User: The target is Stage 0 sporulation protein A homolog from Eubacteriales, possibly a single domain of it: MVNGVLIVDDAAFMRLMLREVLQSADIPVAGEAATGDEGIFKYKSLNPDIVILDLTMPGTDGLNVLRILKSMNKDARVIICSSMGQKEIVKEAIKLGADAFIVKPFHANKVIETVQLVYSKSDV

The starting minibinder is: SPEEEKLRRARSDYEEMFRYFVKIVGKIIKDIVENGELSEEERRRKVELINELIRQFLEIVELILQ

Co-folded model of the target and the binder:
């Protein structure tokens, strides 16, 4: 069963773009969240296969959201999304067990390839 | 040259982001114009969303042009 991708990003443009990109590749979108707290709530209620988590959400500690998701399910599949100026937070996210990362601005094929790669790791 | 490579990458990034921006905004505008079931308040909220998307797209352009 494929439950799809939960998109957690405070920017409406980014959520709408990611939805368009994923749908163009027949990857289901389980839901969207605009805040970290909403993301954690929807992770529980939607049981998504993958979370795409923005590390730049104002007022939200993206690393703490990642830590909480991994504590709820150590096998949670989390792709972090960040801008180029956040190399230190990306390093910390990888240490916390982030499964992949995408740098903004991104191309559609990079998003699709990354999500497909993370899906394929669960079969190994 | 390194500067020419940077410009080519910026153009590729801009074109990709702009394509999605036009597609997304276009769908919202079409709904505003063609959906007779939208209330005045719903139309206003969709216009506000378009303004937010414009602002966010311009922020992306700034990142690309760094």
């Amino acid at each position: 069963m494929v439950n799809g991708v939960l998109i957690v990003d405070d920017a409406a443009f980014m959520r709408l773009m990611l939805r368009e990109v994923l749908q163009s590749a027949d990857i289901p979108v389980a839901g969207e969240a605009a805040t970290g707290d909403e993301g954690i709530f929807k992770y529980k209620s939607l049981n998504p296969d993958i979370v795409i988590l923005d590390l730049t959400m104002p007022g939200t500690d993206g690393l703490n959201v990642l830590r909480i998701l991994k504590s709820m399910n150590k096998d949670a599949r989390v792709i972090i999304c960040s801008s180029m100026g956040q190399k230190e937070i990306v390093k910390e996210a990888i240490k916390l067990g982030a499964d992949a990362f995408i740098v903004k601005p991104f191309h559609a094929n990079k998003v699709i390839e990354t999500v497909q790669l993370v899906y394929s790791k669960s079969d190994v | 040259s390194p500067e020419e490579e940077k410009l080519r990458r910026a153009r590729s990034d801009y074109e990709e982001m702009f394509r999605y921006f036009v597609k997304i905004v276009g769908k919202i505008i079409k709904d505003i114009v063609e959906n007779g079931e939208l209330s005045e308040e719903e139309r206003r909220r969709k216009v506000e969303l378009i303004n937010e998307l414009i602002r966010q797209f311009l922020e992306i352009v700034e990142l690309i042009l760094q």

Where do they meet?

Expert: The binder's two helices cover target residues A11, A12, F13, M14, L16, M17, E20 and V21, mostly helical, along with S83 and the stretch from K104 to A108. All structures and effects here are computed, with no experimental measurement behind them.

User: What does F21I do in the binder?

Expert: Its predicted effect is strongly negative. F21 in helix 1 rests against target F13, and with isoleucine the complex cannot be modelled reliably. Contact between the aromatic rings may matter.

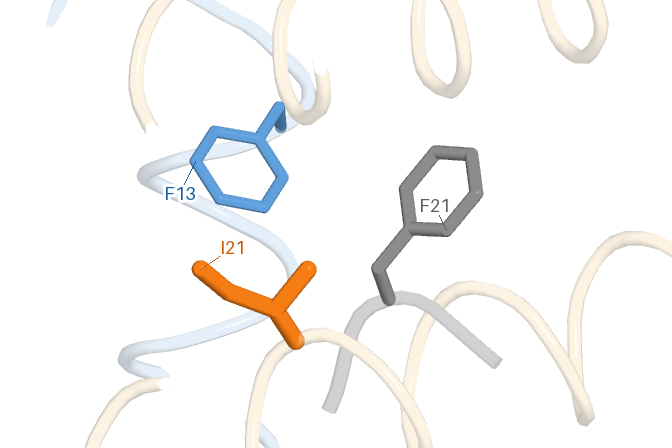
F21I beside target F13, with the old side chain gray, the new one orange and target residues blue. The close-ups each come from a single predicted structure, whose polar contacts are dashed; some don't hold up in repeat predictions, and the text doesn't count them.

User: And L49E, in helix 2?

Expert: This mutant is inferior by the score. L49 only grazes target A12, while glutamate makes no lasting contact, and binder I24 loses its packing against target E20. A charge may be unwelcome at this nonpolar edge.

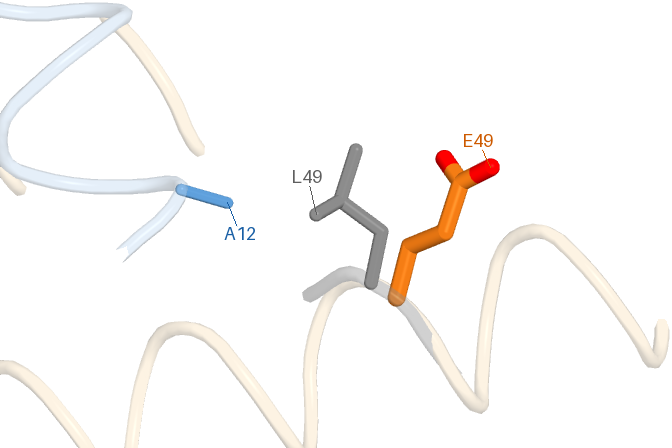
L49E near target A12.

User: What about E16D?

Expert: It is predicted to be highly deleterious. E16 lies against target H107 and hydrogen-bonds to the backbone of A108. Aspartate gives no dependable binding geometry, perhaps because it is too short to reach that backbone.

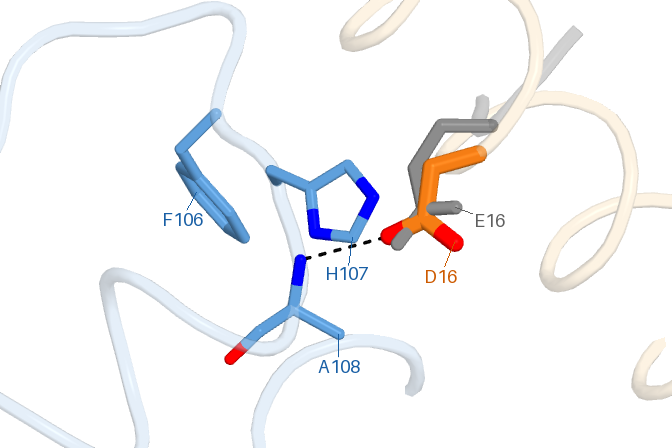
E16D with target F106, H107 and A108.

User: How does K27E fare?

Expert: It is far inferior by the score. K27 forms a salt bridge with target E20, and after the charge reversal the binder's placement is uncertain. Repulsion between the glutamates is a likely cause.

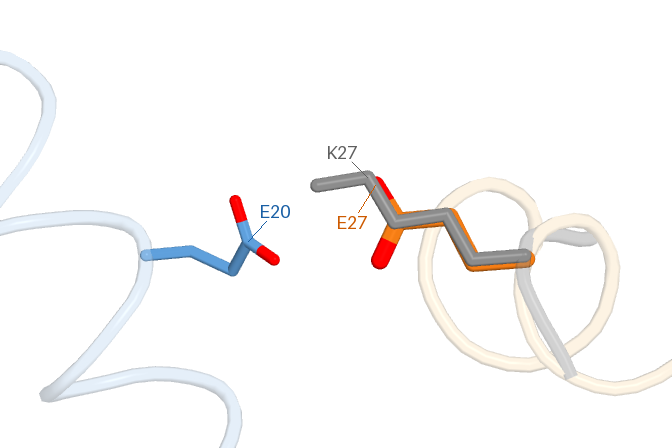
K27E near target E20, with the mutant overlaid on the earlier pose.

User: And L53N?

Expert: The predicted effect is sharply negative. L53 in helix 2 nestles against target A12, F13 and L16, whereas asparagine yields no trustworthy complex. A polar amide probably suits this hydrophobic patch poorly.

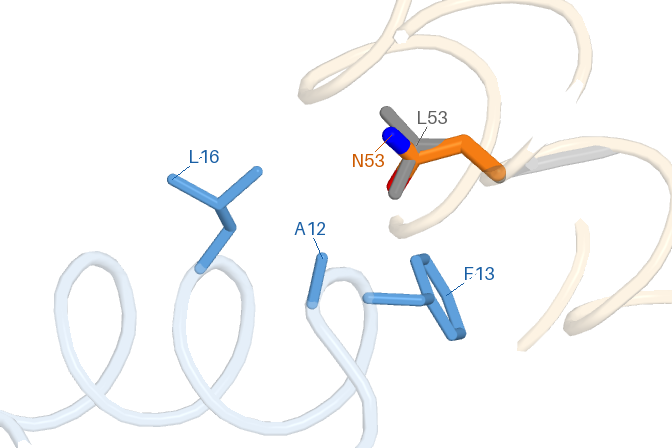
L53N overlaid on the earlier pose, with target A12, F13 and L16.

User: What happens with M17Y?

Expert: It is predicted to be highly beneficial, and becomes the working design. The binder's methionine touches target M17 and P105. Tyrosine keeps these, adds target F13 and M14, and hydrogen-bonds to the backbone of F106. Binder L63 also gains contact with target K104 and P105. The ring seems to fill the space between the target's helix and loop while offering a polar tip.

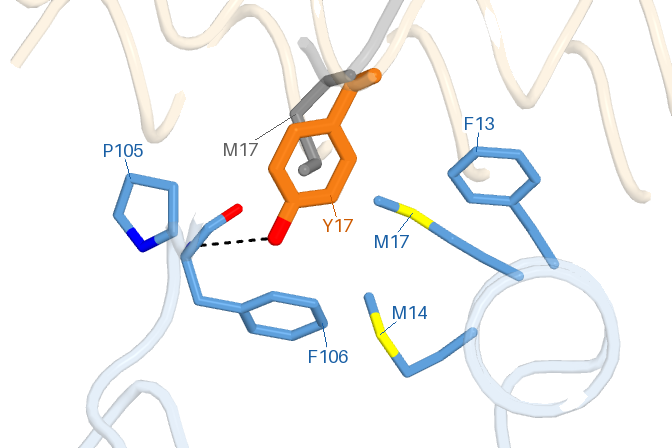
M17Y among target F13, M14, M17, P105 and F106.

User: And D13Y on top of that?

Expert: This mutant is superior by the score and takes over as the working design. D13 touches target P105 and hydrogen-bonds to H107. Tyrosine gives up that bond but lies along P105, F106 and H107, while binder E16 gains a hydrogen bond to H107 and packing against A108. Broader coverage of the loop plausibly explains the gain.

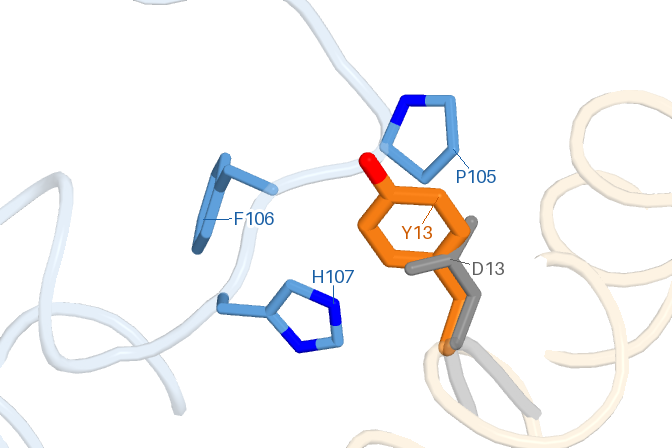
D13Y with target P105, F106 and H107.

User: What about S12N?

Expert: It is predicted to be neutral, so serine stays. S12 hydrogen-bonds to target H107, which asparagine merely brushes, and binder E16 loses its packing against A108. The serine's bond appears dispensable.

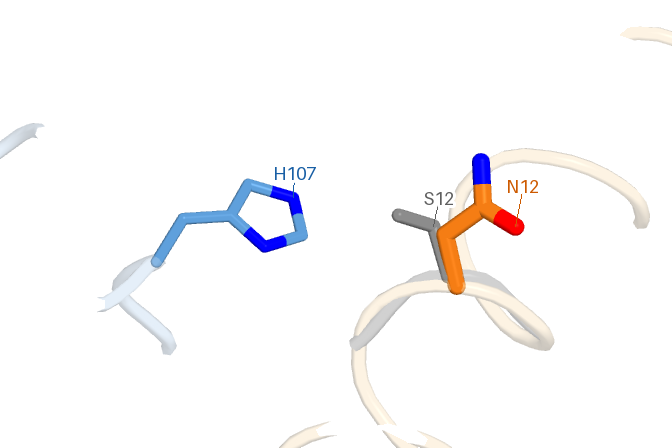
S12N beside target H107.

User: How does F21L compare?

Expert: It is far inferior to the working design by the score. The phenylalanine's contact with target F13 gives way to an unreliable model, as with isoleucine. Hydrophobicity alone seems insufficient, pointing to the ring's size or shape.

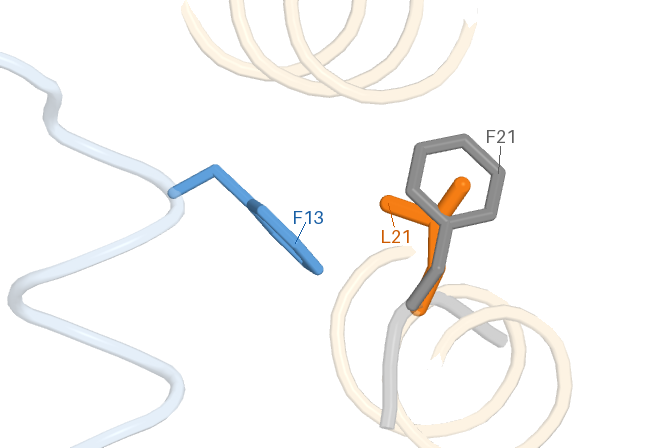
F21L near target F13, with the mutant superimposed on the earlier pose.

User: And L53A?

Expert: The predicted effect is negative. Alanine still touches target F13 but loses leucine's contacts with A12 and L16, so it probably covers too little of the patch.

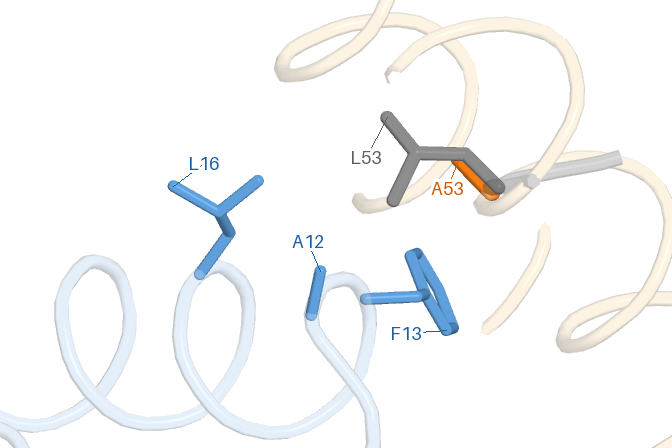
L53A with target A12, F13 and L16.

User: What do Y13K and L53F do together?

Expert: The pair is predicted to be severely deleterious. Y13 covers target P105 to H107 and L53 covers A12, F13 and L16, but the mutant has no credible placement. Lysine may cover the loop poorly, or phenylalanine may crowd the helix. Neither can be blamed individually.

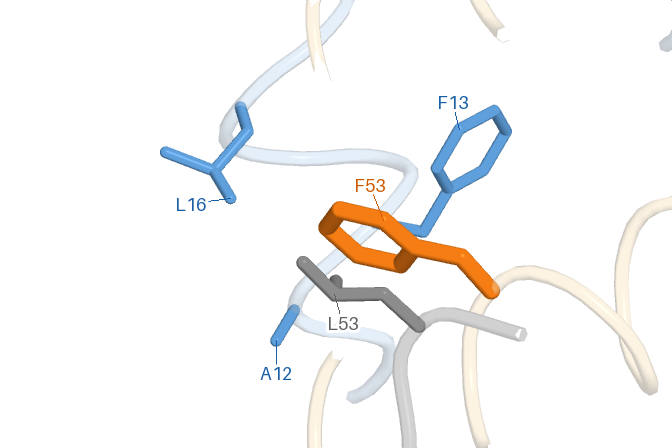
L53F, from the double mutant, with target A12, F13 and L16.

User: And I54R with I60M?

Expert: The predicted effect is positive, and both enter the working design. Position 54 has no persistent target contact with either side chain. I60 sits against target F13, whereas methionine only skims M14, K104 and P105. Binder E16 and Y17 lose packing against target A108 and F106, respectively. These contacts do not explain the gain, and neither mutation can take sole credit.

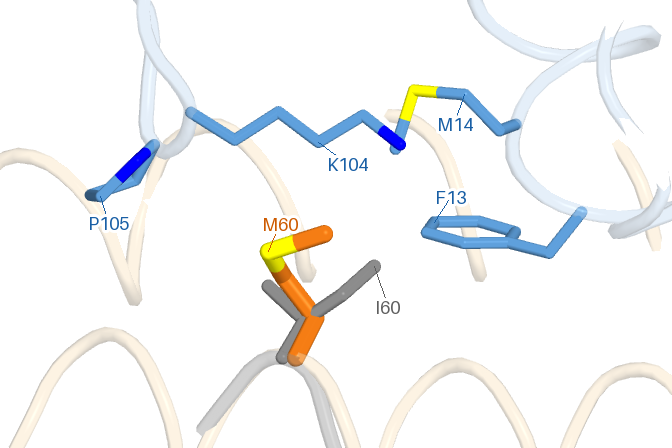
I60M with target F13, M14, K104 and P105.

User: What about Y20N?

Expert: It is much inferior by the score. Y20 spans target M17, E20, V21 and A108, while asparagine holds no stable contact. The binder shifts, and its K23 stops packing against target E20. The large ring likely helps fix the binder's position.

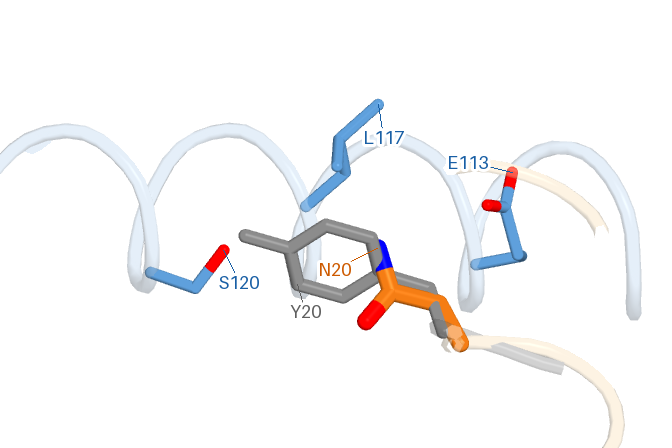
Y20N with target E113, L117 and S120, the earlier binder overlaid on the new pose.

User: How does L53V do?

Expert: It is about level by the score, so leucine remains. Valine keeps target A12 and F13 but loses L16, and binder I24 loses target E20. Meanwhile, binder E52 gains target A12, and M60 settles against K104 and P105. A medium-sized aliphatic side chain seems sufficient here.

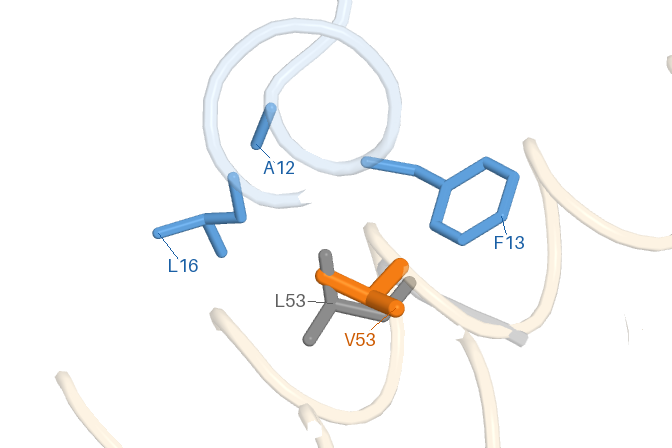
L53V with target A12, F13 and L16.

User: And S12V with I24L?

Expert: Together, their predicted effect is strongly negative. Valine replaces serine's hydrogen bond to target H107 with packing. Leucine keeps isoleucine's contacts with target F13, L16 and E20 but loses M17, while binder M60 gains target K104. Since S12N loses the same bond harmlessly, I24L is a suspect, though neither mutation is tested alone.

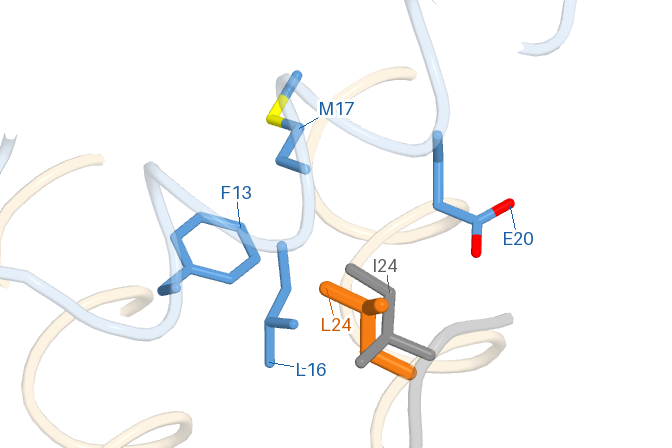
I24L with target F13, L16, M17 and E20.

User: What does Q56V do?

Expert: It is predicted to be very deleterious. Q56 touches target A11 and hydrogen-bonds to the backbone of A12 and F13. Valine only rests against F13, although binder E52 and M60 gain target A12 and M14, respectively. The amide probably satisfies backbone groups at the start of the target helix, which valine cannot do.

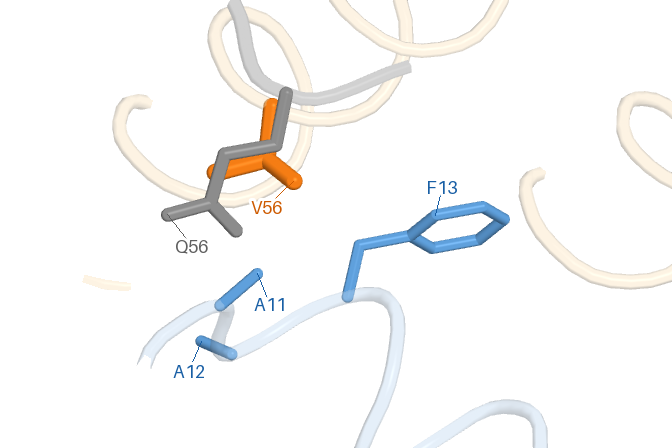
Q56V with target A11, A12 and F13.

User: Which design is best overall?

Expert: The one carrying D13Y, M17Y, I54R and I60M. It is far superior to the start by the score, and its interface is predicted with confidence.

Its sequence is: SPEEEKLRRARSYYEEYFRYFVKIVGKIIKDIVENGELSEEERRRKVELINELRRQFLEMVELILQ

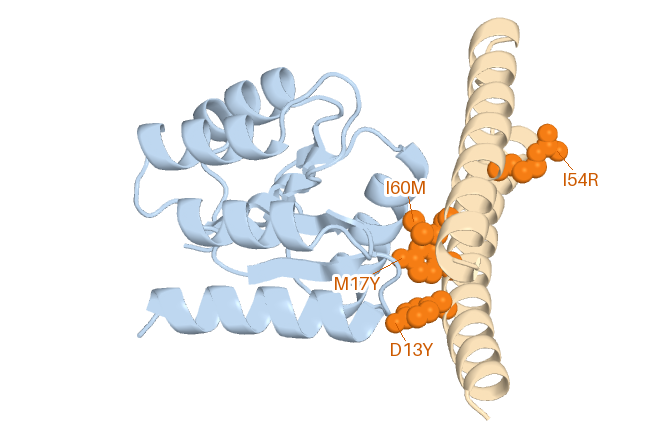
The final complex, with the target pale blue, the binder pale orange and the mutated side chains as orange spheres.

User: What does this target want from a binder?

Expert: The predictions favor aromatic side chains along helix 1: Y13 on the target's P105 to H107 loop, Y17 between that loop and the helix, Y20 over target M17 and V21, and F21 against target F13. They also favor a medium-sized aliphatic residue at binder position 53, and tentatively isoleucine at 24.

Around this core, they favor long polar side chains: binder E16 and Q56 to reach the target's backbone, and K27 to pair with target E20. Position 12 accepts serine or asparagine, while R54 and M60 are supported only as a pair.

The changes to avoid, by these predictions, are replacing the ring at 20 or 21, shortening E16, removing the amide at 56, placing glutamate at 27 or 49, and making 53 polar or very small.